# Shaping a minibinder for a lipocalin-like domain

A glutamine in a short helix of the target lies within reach of both helices of the starting binder. The target is a lipocalin-like domain-containing protein from Flavobacteriales, and the binder is a 67-residue miniprotein.

Target: MKKLNILLVVLITLLSCSSNNESPLINYEGKWVLTQMRESIPNSETTGSEMEWQEFYILNADGTFKKSRERNGIITELFGTYTLLSSSNENLLELTYNSESDIIGSCYSNLNEGMYFQSENILFSNWEQCDGPGLKYKKVN

Starting binder: DRWIIRILIRIIERQIEILERIIRRLREQLKGVSDPEERHRIIRQLRELAKIRRRYRYIVIRLERRL

Computed backbone of the complex, before any changes:
């Protein structure tokens, strides 16, 4: 008789459904400011006014975003939509831009940029893995 | 002693070359992937390889300073 096996399967299913502990309930919306840059050579980290440019993202509750970069006194702003993913215990961010621009740090040579959250308040760009700079962002108020 | 250090540097530089070939292959593979989860999986692999390469580069620098 399969009654015991069926009961065990039902119990396992119920436990799985109730234990949906996807990523800490991180509030991703808000402003994410670039706080550190790193180049490929050792001891190349820069912060604050020493960074080659200043930059932030605004992630909106409706799934849209803004990216703003200030470099040499020129402000460039881009817009798009984002999606959140969870994979292998990582919280991931996939940005899709509305238009092409030199400030998109994409590994894909297209309108997409991938990023990952190291914690609820720390975000990194994947661009470093594709010959881009290392870019670390912190969430602000 | 110096010629032993030079042999060690050459060995590690060969390992760096191997890592760079693997990294290039993964970067080329990444260009053909449209699934975001697969993209991030390959990016994780690239992150781990980059850590190893950075460590090897530090070791080479330290060995070169002993010449």
């Amino acid at each position: 008789m399969k009654k015991l096996n069926i009961l065990l399967v039902v119990l396992i299913t119920l436990l799985s459904c109730s234990s949906n502990n996807e990523s800490p309930l991180i509030n991703y919306e808000g402003k994410w400011v670039l706080t550190q840059m790193r180049e490929s050579i050792p001891n190349s980290e820069t912060t604050g006014s020493e960074m080659e440019w200043q930059e932030f993202y605004i992630l909106n509750a409706d799934g849209t975003f803004k990216k703003s970069r200030e470099r040499n006194g020129i402000i460039t702003e881009l817009f798009g939509t984002y999606t959140l993913l969870s994979s292998s215990n990582e919280n991931l961010l996939e940005l899709t831009y509305n238009s092409e621009s030199d400030i998109i740090g994409s590994c894909y040579s297209n309108l997409n940029e991938g990023m990952y959250f190291q914690s609820e308040n720390i975000l990194f760009s994947n661009w470093e893995q594709c010959d881009g700079p290392g870019l670390k962002y912190k969430k602000v108020n | 002693d110096r010629w032993i250090i030079r042999i060690l540097i050459r060995i590690i530089e060969r390992q760096i070359e191997i890592l760079e070939r693997i990294i290039r292959r993964l970067r080329e593979q990444l260009k053909g992937v449209s699934d975001p989860e697969e993209r991030h999986r390959i990016i994780r692999q690239l992150r781990e390889l980059a850590k190893i390469r950075r460590r090897y580069r530090y070791i080479v620098i330290r060995l070169e300073r002993r010449l």

All structures and binding outcomes here are computed, not measured. Each mutant carries substitutions in the binder and is compared with the incumbent, the best design so far.

## 1. R39K/R54L

Is R39K/R54L going to bind the target worse?

Prediction: Yes, worse, so the starting design stays. Binder R39 and R54 form salt bridges with target E94 and E45, respectively. Leucine cannot pair with an acid and lysine has less reach than arginine, but the mutant has no reliable pose and either substitution could be responsible.

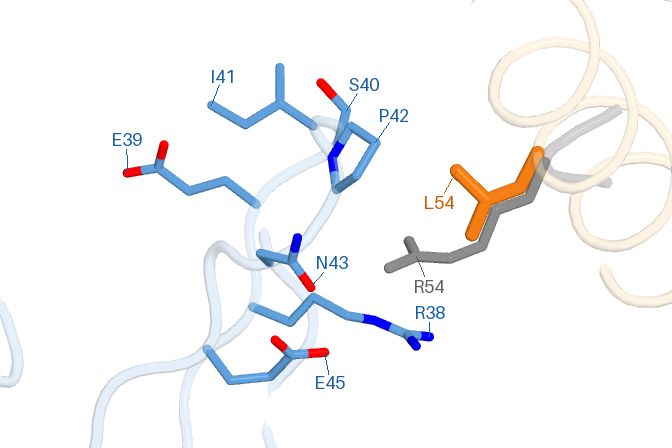
R54L overlaid on the earlier pose near target R38 and E45, with the old side chain gray, the new one orange and target residues blue. These views use one predicted model apiece and draw its polar contacts as dashes; some don't hold up in repeat predictions, and the text doesn't count them.

## 2. L30M/I61S

True or false: L30M/I61S would cost the binder some of its binding.

Prediction: False; binding is retained, and the incumbent stays. Methionine keeps the leucine's contact with target Y108 but not C107, while serine gives up the isoleucine's contact with target P42. Both lost contacts appear dispensable.

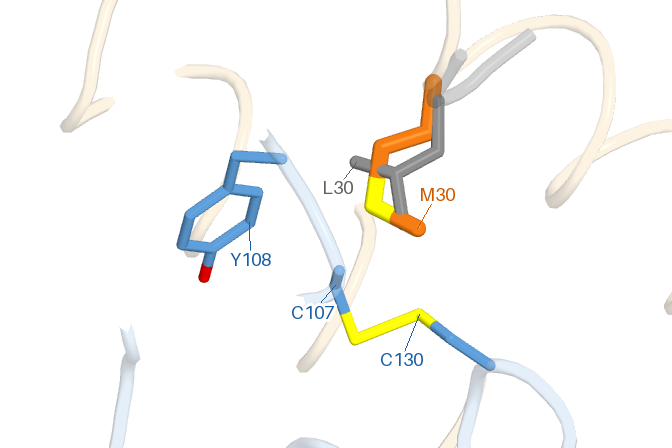
L30M near target C107 and Y108, with the old binder overlaid on the new pose.

## 3. I43L

Would one anticipate I43L to bind less well than the incumbent?

Prediction: No; one would anticipate better binding, and I43L is carried forward. Leucine still rests against target C107 and N126 but leaves Q129, and binder R47 gains a hydrogen bond to N126. Moving the side chain's branch outward may improve the local fit.

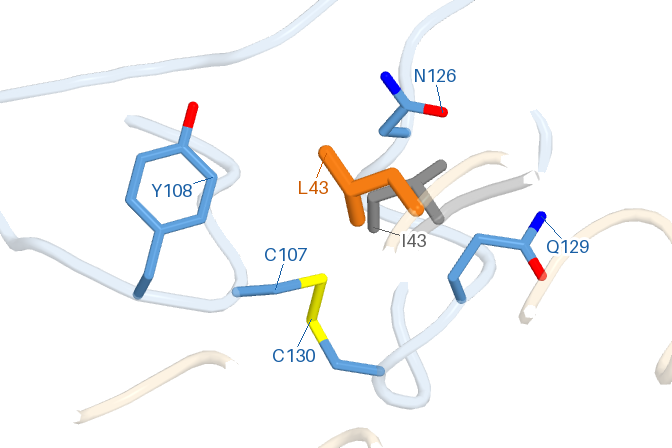
I43L beside target C107, N126 and Q129.

## 4. L30S

Does L30S impair binding?

Prediction: Yes, severely, and it is discarded. Binder L30 lies against target Y108, and with serine no dependable pose emerges. Since methionine is tolerated, the ring probably needs a sizeable nonpolar partner.

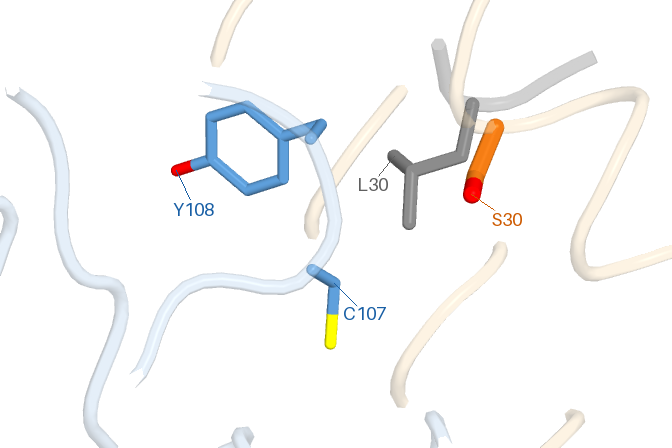
L30S beside target C107 and Y108.

## 5. K31R/R44D

Is K31R/R44D going to bind worse?

Prediction: Yes, far worse, with an uncertain pose; the incumbent stays. Binder K31 only grazes target C107, while R44 lies against target E90. Repulsion between the new aspartate and that glutamate is plausible, though neither substitution is tested alone.

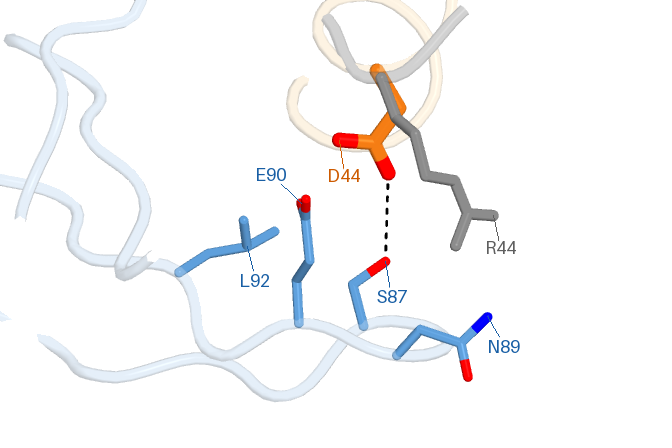
R44D near target S87, E90 and L92.

## 6. R47L

True or false: R47L would cost the binder some binding.

Prediction: True, much is lost, and arginine is kept. Binder R47, in the second helix, forms a salt bridge with target E90, hydrogen-bonds to N126 and lies along Y116 and Q129. Leucine offers neither charge nor hydrogen bonds, which likely explains why the mutant finds no convincing pose.

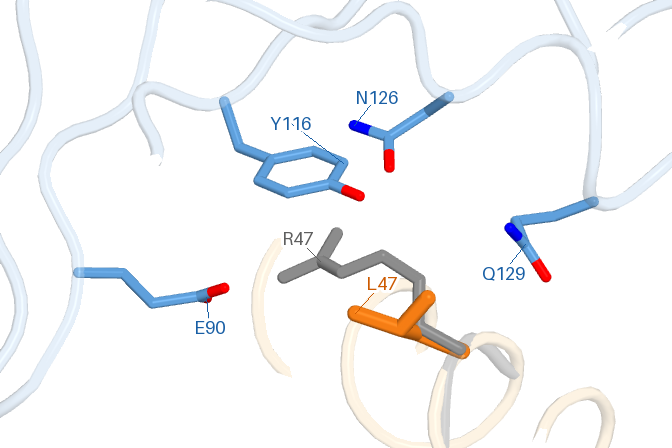
R47L overlaid on the earlier pose near target E90, Y116, N126 and Q129.

## 7. H40F/L46I

Would one anticipate weaker binding from H40F/L46I?

Prediction: No, better binding, and both are carried forward. Phenylalanine trades the histidine's hydrogen bond to target E94 for broader packing across strand residues L85, L92, E94 and G114. Binder position 46 still meets target Q129, and binder R54 gains backbone hydrogen bonds to target E39 and I41. A larger ring plausibly suits the leucine-lined surface, but the pair shares the credit.

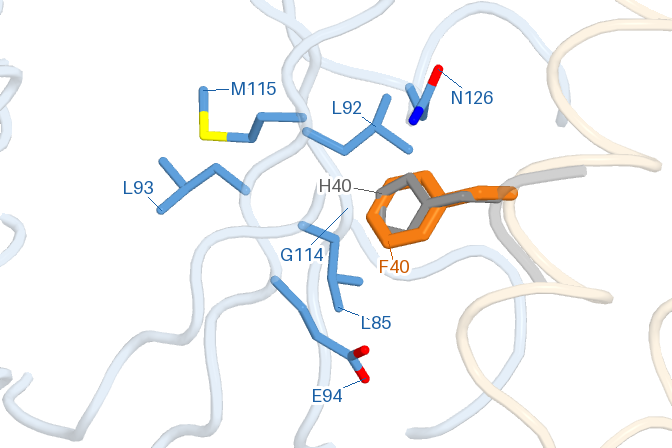
H40F against target L85, L92, E94 and G114.

## 8. L30F/R54Y

Does L30F/R54Y impair binding?

Prediction: Yes, greatly, leaving no trustworthy pose; the incumbent stays. Binder R54 hydrogen-bonds to the backbone of target E39, S40 and I41 and pairs with E45, a network tyrosine is unlikely to reproduce. Phenylalanine may also crowd target Y108, so the cause is unresolved.

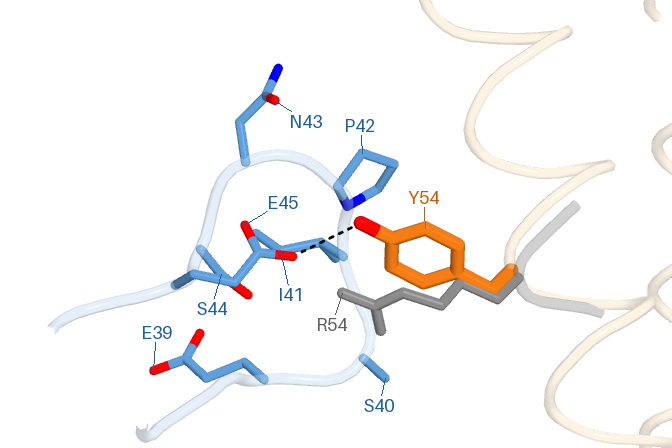
R54Y beside the target loop from E39 to E45.

## 9. P36T

Is P36T going to bind worse?

Prediction: No, better, and it joins the incumbent. Proline, early in the binder's second helix, only touches target E94. Threonine hydrogen-bonds to it and takes over a contact with target L85 from binder F40. A polar side chain may suit this acidic neighbour better.

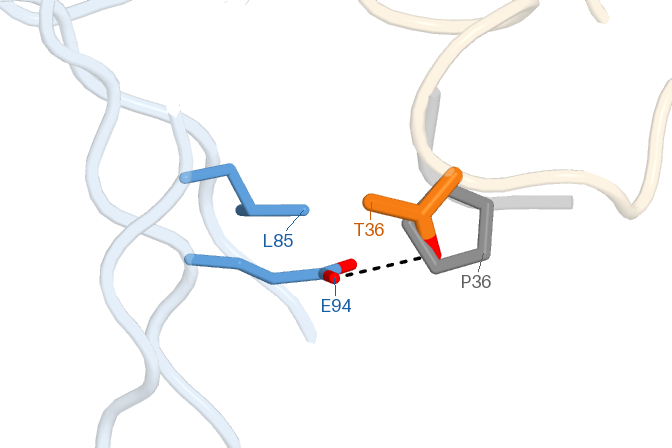
P36T beside target L85 and E94.

## 10. R39Q

True or false: R39Q would cost the binder some binding.

Prediction: True, binding weakens, so arginine stays. Both side chains rest on target Y108, and the L85 contact merely passes from binder T36 to F40. The contacts do not explain the loss; the missing positive charge near target E94 might.

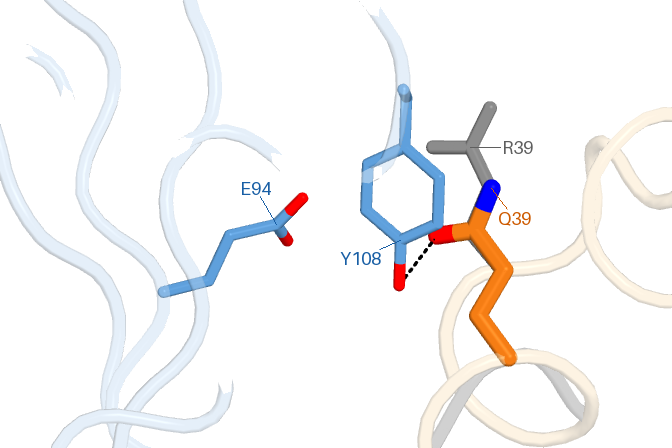
R39Q near target E94 and Y108.

## 11. R39L/R57N

Would one anticipate weaker binding from R39L/R57N?

Prediction: Yes, far weaker, with the pose in doubt; the incumbent stays. Binder R39 lies on target Y108, while R57 hydrogen-bonds to the backbone of target S40 and touches P42. Both replacements are shorter and uncharged, and either could contribute.

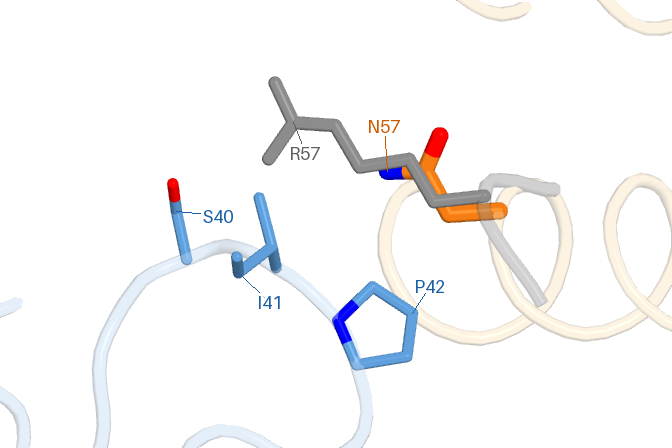
R57N near target S40, I41 and P42.

## 12. E37L/A50L

Does E37L/A50L impair binding?

Prediction: No, it improves binding, and both are kept. Neither original residue makes lasting contact. Binder L37 now reaches target L85, and L50 lies against target E128 and Q129. Binder F40 also regains L85 as T36 leaves it, and R44 hydrogen-bonds to the target's S88 backbone. Added nonpolar coverage probably helps, though the leucines' shares cannot be separated.

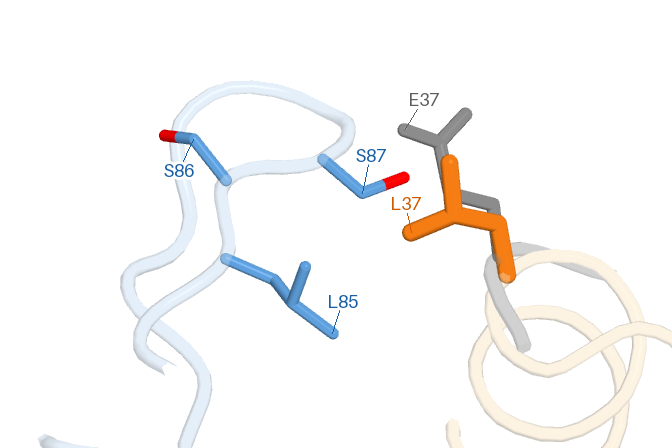
E37L beside target L85, S86 and S87.

## 13. R39S/F40I

Is R39S/F40I going to bind worse?

Prediction: Yes, far worse, and both are dropped. Serine loses the arginine's hydrogen bond to the backbone of target C107. Isoleucine keeps only target L92 from the phenylalanine's patch, and binder T36 and L37 lose their contacts too. A restored salt bridge from binder R44 to target E90 apparently cannot make up for this.

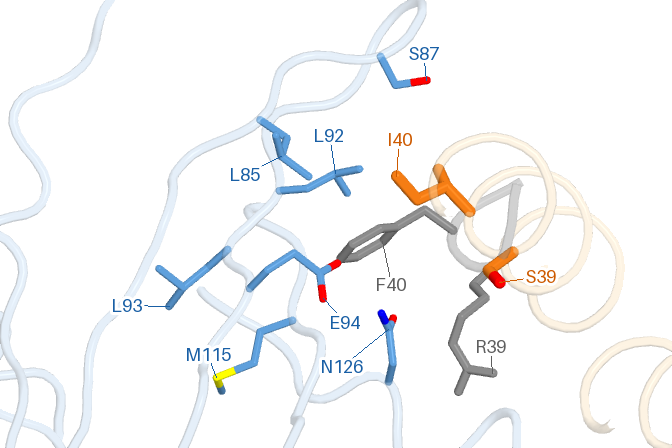
F40I and R39S near target L85, L92, E94 and N126.

## 14. T36K

True or false: T36K would cost the binder some binding.

Prediction: False; binding is about equal, and threonine stays. By now threonine simply rests against target E94, and lysine does likewise without forming a salt bridge. Either polar residue seems to serve.

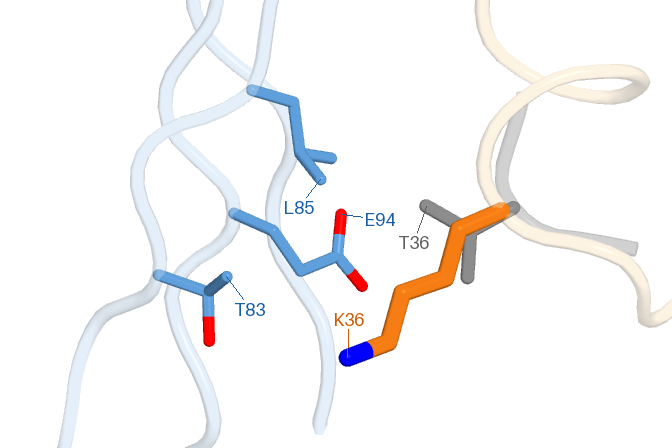
T36K near target T83, L85 and E94.

## 15. I18P/R27Q

Would one anticipate weaker binding from I18P/R27Q?

Prediction: No, comparable binding, and the incumbent stays. Binder position 18 makes no lasting target contact, though proline generally strains a helix. Glutamine at 27 keeps the hydrogen bond to the target's Q129 backbone but loses the C130 contact and D131 salt bridge.

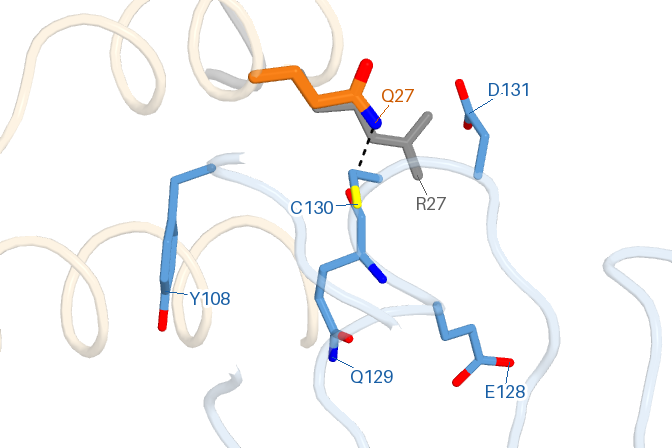
R27Q near target Q129, C130 and D131.

## 16. R27Q

Does R27Q alone impair binding?

Prediction: No; binding is left intact, and the incumbent is unchanged. The hydrogen bond to the target's Q129 backbone survives again. Binder R24 takes over the salt bridge with target D131, which may offset the lost arginine.

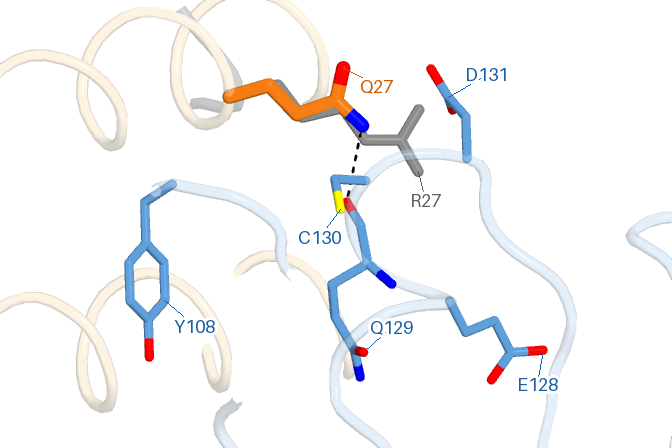
R27Q beside target Y108, Q129 and D131.

## What the target wants

The best design is mutant 12, carrying P36T/E37L/H40F/I43L/L46I/A50L. It has a confidently modelled interface and is predicted to bind far better than the start.

Final binder: DRWIIRILIRIIERQIEILERIIRRLREQLKGVSDTLERFRILRQIRELLKIRRRYRYIVIRLERRL

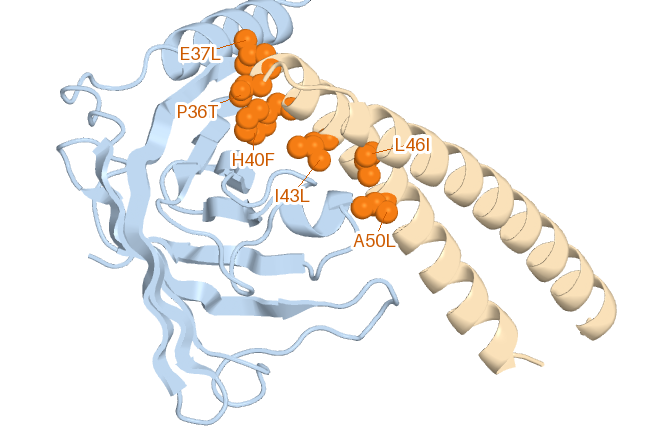
The final complex, with the target pale blue, the binder pale orange and side chains that differ from the start as orange spheres.

The predictions favor nonpolar coverage along the binder's second helix: phenylalanine at 40 and leucine at 37 on the target's L85/L92 patch, leucine at 43 against target C107 and N126, and aliphatic residues at 46 and 50 around target Q129. Of these, only I43L is tested alone. In the first helix, binder position 30 favors leucine or methionine against target Y108.

They also favor arginine at binder 47, facing target E90, and at 39, near target C107 and Y108. Binder R54 and R57, which hold the target's E39–E45 loop, and R44 look worth keeping, though they are changed only in pairs. Binder 36 accepts threonine or lysine, 27 accepts glutamine, and 61 appears forgiving.

The predictions disfavor serine at binder 30, leucine at 47 and replacing R39. With less certainty, they also argue against an acid at 44, beside target E90, and against giving up the ring at 40.